The target is arsenate reductase: MTVSPENEGWVPDACTLPTAQQPTRIAEFDRLFAESARTARRMGPGRLELVLDPVAEPVARDLAARESSCCSFFSFDFATTEAGLVMGVGVPDTYADVLDAFAARADAAIGGPR

The starting design is a 69-residue minibinder: SEEEKEEIRRRLIKRAKEMLEEAKKNPPPEFFYFRFYPLIGRMKENGVDPKEIEELKRRIKEIKEKHNQ

Modelled complex:
Amino acid sequence: MTVSPENEGWVPDACTLPTAQQPTRIAEFDRLFAESARTARRMGPGRLELVLDPVAEPVARDLAARESSCCSFFSFDFATTEAGLVMGVGVPDTYADVLDAFAARADAAIGGPR
Amino acid sequence: SEEEKEEIRRRLIKRAKEMLEEAKKNPPPEFFYFRFYPLIGRMKENGVDPKEIEELKRRIKEIKEKHNQ
Repeated sequence: MTVSPENEGWVPDACTLPTAQQPTRIAEFDRLFAESARTARRMGPGRLELVLDPVAEPVARDLAARESSCCSFFSFDFATTEAGLVMGVGVPDTYADVLDAFAARADAAIGGPR
Repeated sequence: SEEEKEEIRRRLIKRAKEMLEEAKKNPPPEFFYFRFYPLIGRMKENGVDPKEIEELKRRIKEIKEKHNQ
């Protein structure tokens, strides 16, 4: 990729989701977390694991696919376990702040008063 | 080249300052602040001085707290 002086202010975003769509995508994840997430566990600066209600699998996979297609630093993986559907969320360590923000929304949706 | 890397760093820092100015003018919705985090990732990938990044994070927090008053 070539950067030139006449393109002042141009820097390719790591996430290509148009700004107008960002509130909708955030709300979709918030809804997934609120309706289906049982626990969230941070496994490291670049790794988060959520246990979801298994009925959420189609919605979770669709959101993950859409998010990774526009924000290339995300990786998602899924495993069915006895505890539920485990959704793994990964980013490179340089993007840990993105994962921090993602995890905070999940924690807020799961961990109301306990 | 190192000159191209330096130009990318400069543009990333400039973009961050522009976004900070946008955030100051009107209280933006919460999702606006999420735009900073991928930019920070870009800055780290391109070797922007960590002190610049920490200052950016501090400024973002100050703006959010000011608008929550």

All structures and outcomes here are computed predictions, and none has been confirmed by experiment.

What happens with K44Y, in the binder's second helix? Predicted affinity is far lower. K44 rests against target T94 and forms a salt bridge with target D97, whereas the tyrosine variant cannot be placed reliably on the target. Trading a flexible, positive side chain for a neutral ring probably costs a useful charge pair.

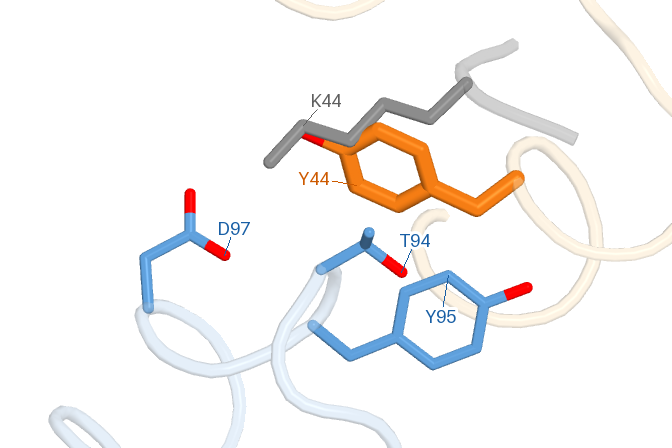
K44Y beside target T94, Y95 and D97, with the old side chain in gray, the new one in orange and target residues in blue. Each close-up shows one of several predicted models, with close polar atoms joined by dashes; the discussion ignores those that don't recur across predictions.

How does a smaller ring, K44H, fare at the same position? It also ranks far worse than the starting design, again without a dependable pose. Histidine is shorter than lysine and mostly uncharged, so both results suggest that target D97 favors a positive partner here.

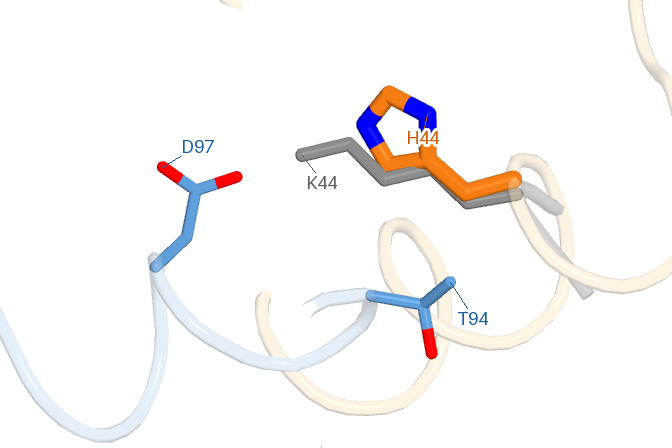
K44H laid onto the earlier design's pose, with target T94 and D97.

What does F31Y/F34Y/K64Q do, with two substitutions in helix 2 and one in helix 3? The modelled interface improves, and this becomes the current lead. Y31 stays against target P23 and I26 but leaves Q22. Y34 keeps target I26 and R105, gives up A101 and adds a hydrogen bond to R105. Position 64 has no lasting contact before or after. Elsewhere, binder R11 reaches target V11, and binder R35 pairs with target D13. Tyrosine's mix of ring and hydroxyl may suit this partly polar surface, but no single substitution can be credited.

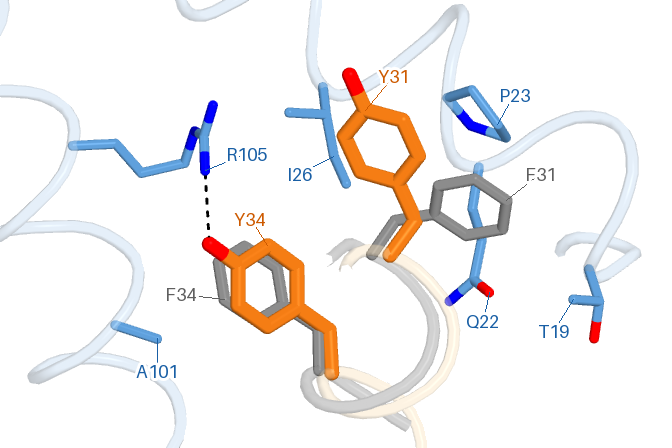
F31Y and F34Y among target Q22, P23, I26, A101 and R105.

How does R42Q, which removes a charge from helix 2, compare with the current lead? It comes out ahead in the prediction and is carried forward. R42 lies against target A14 and hydrogen-bonds to the backbone of P12. Q42 does both and also bonds to the backbone of A14, so the shorter amide seems a better match for this target loop. Binder E30 gains a salt bridge with target R105 and binder P38 meets target C15, while the bridge from R35 to target D13 disappears.

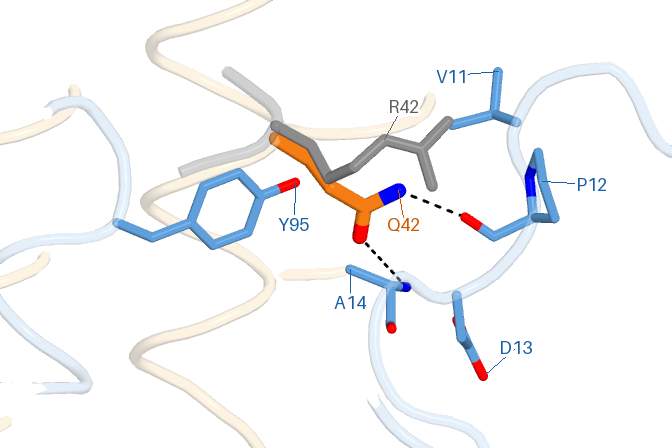
R42Q beside target V11, P12, D13, A14 and Y95.

What is the effect of E30R/P38I/K44H, all in helix 2? The modelled interface deteriorates sharply. R30 puts a positive charge beside target R105, where E30 has a salt bridge. I38 retains target F73 and V98 but loses C15, and H44 touches target T94 without bridging to D97. Charge repulsion is a plausible contributor, though K44H is already damaging by itself in the starting design.

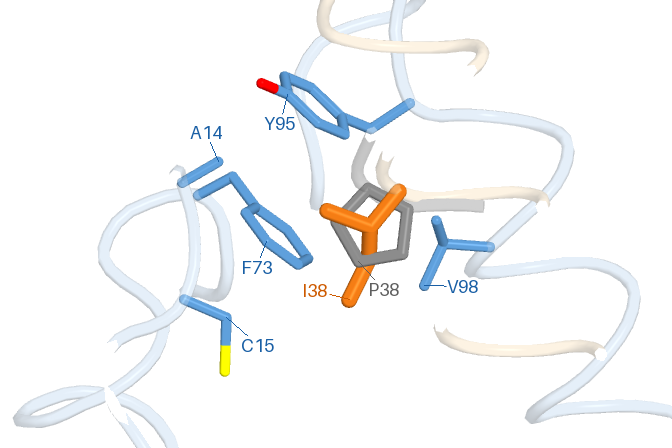
P38I with target C15, F73, Y95 and V98.

How does another arginine-to-glutamine substitution in helix 2, R35Q, turn out? It falls far behind in the prediction. Q35 still lies against target Q22 but lacks the arginine's hydrogen bond to target T19. Binder Y31 and Y34 gain contacts, yet R15 loses its bond to the backbone of target V11, and Y33 leaves target I26 and A101. The long arginine may help seat the binder as a whole.

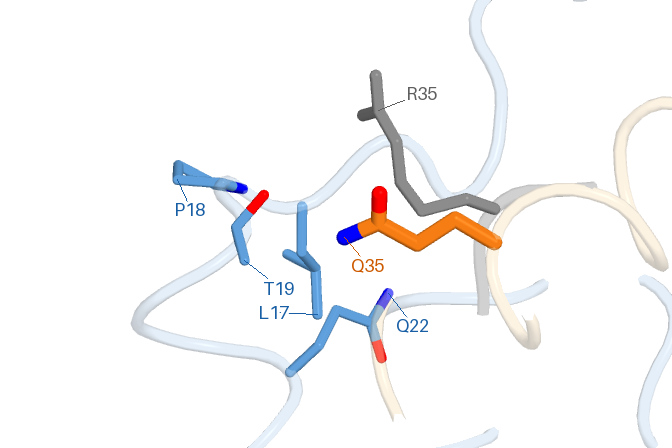
R35Q near target L17, P18, T19 and Q22.

What follows from E7D/I8V/Q42R, which shortens two helix 1 side chains and restores the original residue 42? Predicted affinity is much lower. E7 touches target W10, and I8 touches both W10 and V11, whereas neither replacement keeps a stable contact. R42 only grazes target P12 and Y95, without the glutamine's backbone bonds. That reversal probably accounts for part of the drop, and lost reach in helix 1 may add to it.

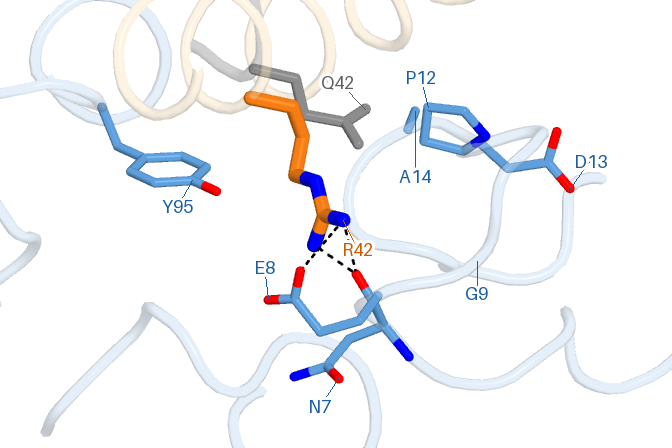
Q42R with target residues including P12, D13, A14 and Y95.

What does E30D do, keeping the charge in helix 2 on a shorter side chain? It ranks worse. D30 settles against target Q22, P23 and I26 instead of pairing with R105, and binder E45 loses contact with target T94. Glutamate's extra length appears to fit better, although the lost salt bridge need not be the cause.

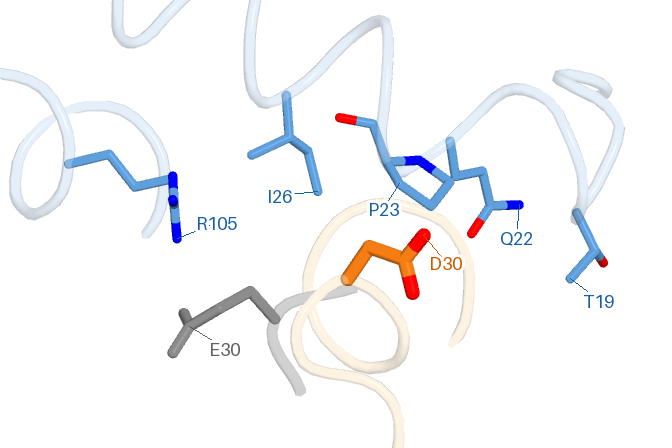
E30D among target Q22, P23, I26 and R105.

How does the design respond to I40Y in helix 2? The modelled interface deteriorates greatly. I40 only brushes target D97, while Y40 presses against it and the binder shifts. Binder Y34 gains contact with target R105, but R15 loses its bond to target V11, E30 its bridge to R105, and Y33 its contact with I26. The larger ring seems to make room for itself at the expense of the wider fit.

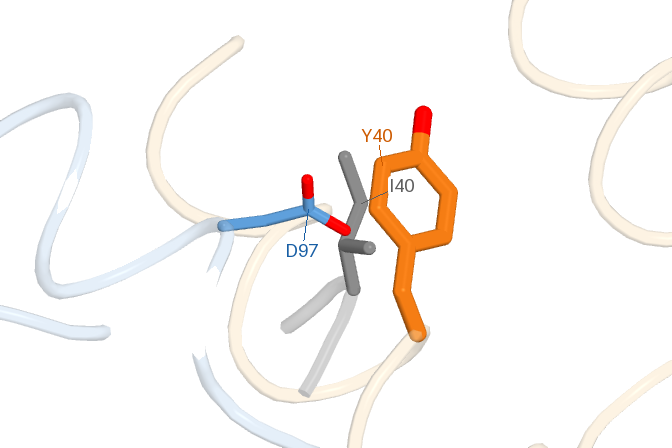
I40Y beside target D97.

What about R11M/E30H/E45I, which replaces three charged residues across helices 1 and 2? It ranks far worse. In the current lead, R11 lies against target W10, E30 pairs with target R105, and E45 touches target T94 and hydrogen-bonds to Y95. The variant has no trustworthy pose. Isoleucine cannot make that side-chain hydrogen bond, but the trial does not separate the three effects.

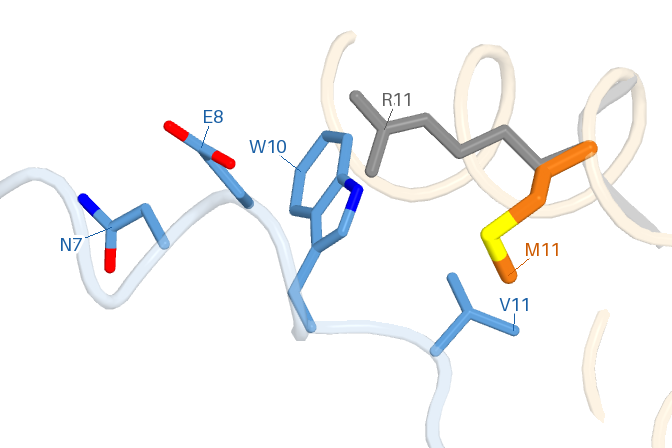
R11M laid onto the earlier design's pose, with target N7, E8, W10 and V11.

Where does E4F/R15G/G41W, spread over the same two helices, leave the design? Predicted affinity is far lower, and no reliable placement emerges. E4 has no regular target partner, but R15 bonds to the backbone of target V11 and pairs with D13, and G41 sits just within reach of target T94 and Y95. Glycine at 15 removes that side chain and may weaken the helix, while tryptophan at 41 may crowd the target. Either could contribute.

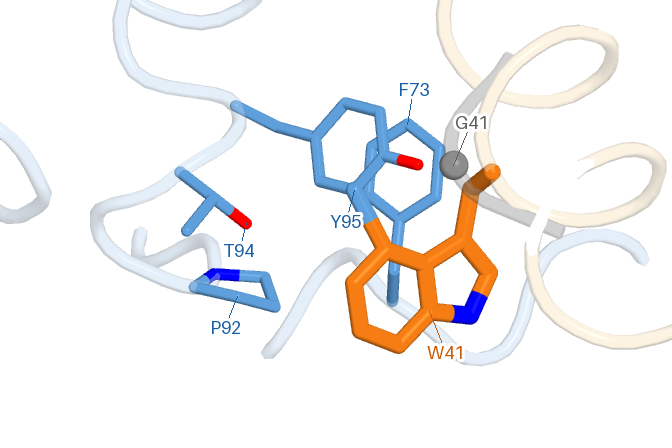
G41W with target F73, P92, T94 and Y95.

How does R15W/Y33W/K44L fare, making helices 1 and 2 more hydrophobic? It comes out behind in the prediction. W33 keeps target I26 and R105, exchanges A101 for F29 and F102, and hydrogen-bonds to E67. W15 touches target V11 without the arginine's backbone bond or D13 bridge, and L44 touches target T94 without the D97 bridge. Binder E30 also moves from target R105 to Q22 and P23. Any benefit from the larger ring at 33 is apparently outweighed by the other changes.

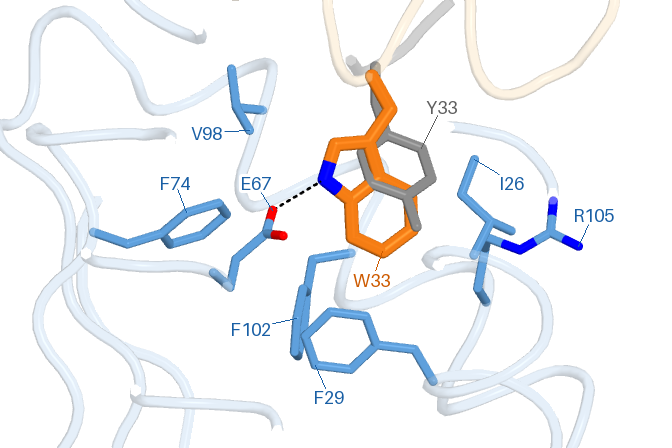
Y33W among target I26, F29, E67, F102 and R105.

What happens to the ranking with P38M, in the middle of helix 2? It is essentially unchanged, and the current lead keeps its proline. Methionine meets the same target residues, C15, F73 and V98, suggesting that this nonpolar patch accepts either side chain. Gains at binder Y31 and Y34 may offset the contacts lost by R15 and Y33.

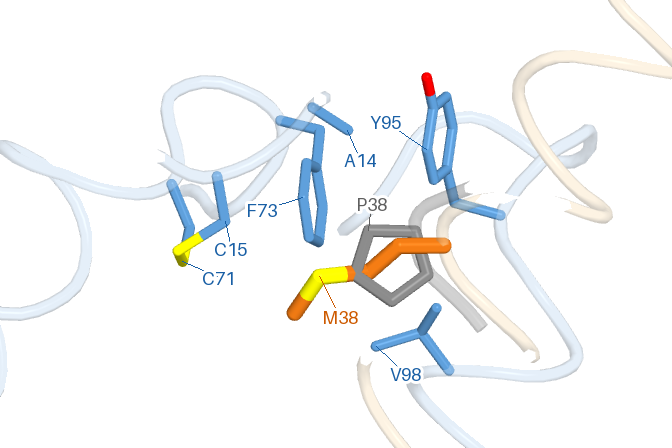
P38M with target C15, C71, F73 and V98.

And what about P38A? Predicted affinity is lower. Alanine reaches only target F73, leaving C15 and V98, while contacts around binder Y31, Y33 and Y34 rearrange. Taken with the methionine result, this suggests that covering the patch matters more than proline's particular backbone shape.

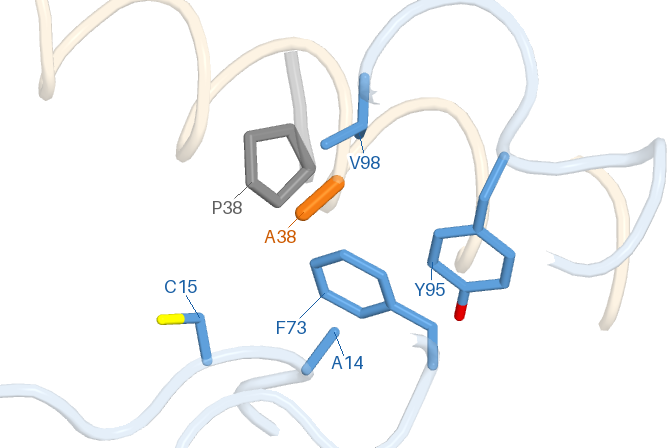
P38A with target A14, C15, F73, Y95 and V98.

What does K25R do, in the binder loop between helices 1 and 2? It ranks better and becomes the current lead. Neither lysine nor arginine holds a contact with the target. Binder E30 moves from target R105 to Q22 and P23, and binder R35 loses its bond to target T19. These contacts do not explain the gain, but they suggest that neither lost interaction is essential.

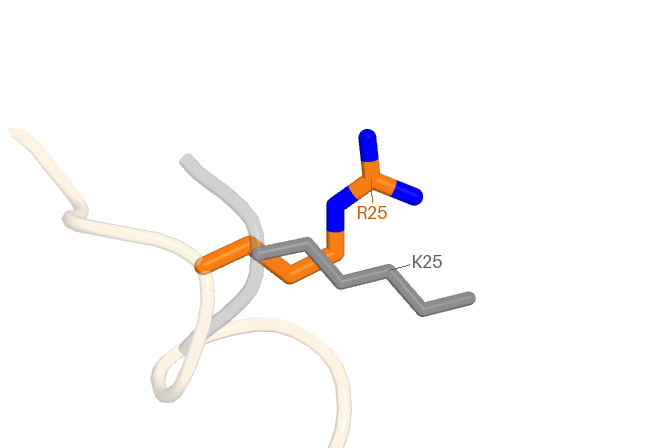
K25R, with no target residue close enough to be drawn.

How does K57H, in helix 3, compare? It ranks far worse and is not kept. K57 forms a salt bridge with target D97, and the histidine variant has no dependable pose. As at position 44, a long, positive side chain appears to be what this aspartate favors.

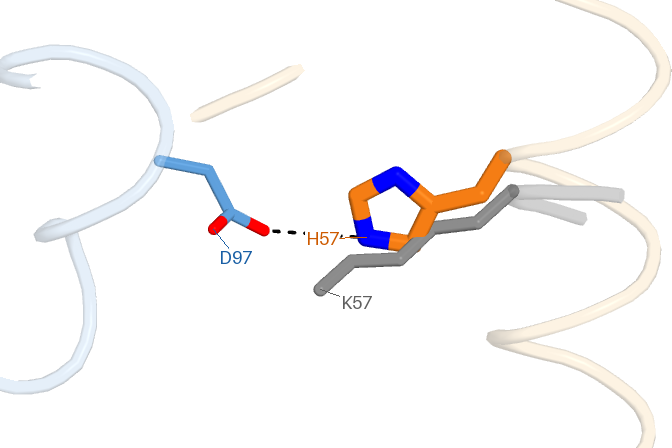
K57H beside target D97.

The best design carries K25R/F31Y/F34Y/R42Q/K64Q, has a confidently modelled interface and ranks far better than the start: SEEEKEEIRRRLIKRAKEMLEEAKRNPPPEYFYYRFYPLIGQMKENGVDPKEIEELKRRIKEIQEKHNQ

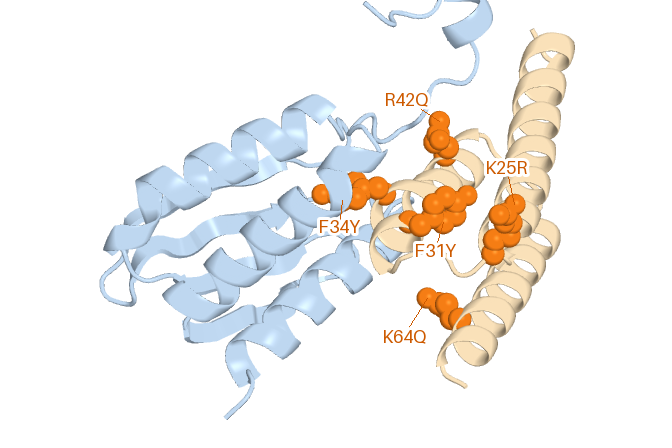
The whole final complex, with the target in pale blue, the binder in pale orange and side chains that differ from the start as orange spheres.

For this target, the predictions favor an aromatic and nonpolar center on binder helix 2. In the final model, Y33 covers target I26, V98, A101 and F102, and Y37 lies over target D97, V98 and A101. Y34 now sits among target C15, L17, Q22, I26 and C71 and hydrogen-bonds to E67. Position 38 does best with proline or methionine, which span target C15, F73 and V98.

Around that center, they favor lysines at binder positions 44 and 57 for target D97, and glutamine at 42 for the backbone of target P12 and A14. The best design also keeps E45 bonded to target Y95, R15 engaged with target V11 and D13, and E7, I8, R11 and L12 against target W10 and V11, although no trial isolates these. Glutamate at binder position 30 and arginines at 25 and 35 are preferred for less clear reasons. The predictions disfavor removing either positive charge near target D97, shortening the binder's side chains at 30, 35 or 38, and placing a bulky ring at 40 or possibly 41.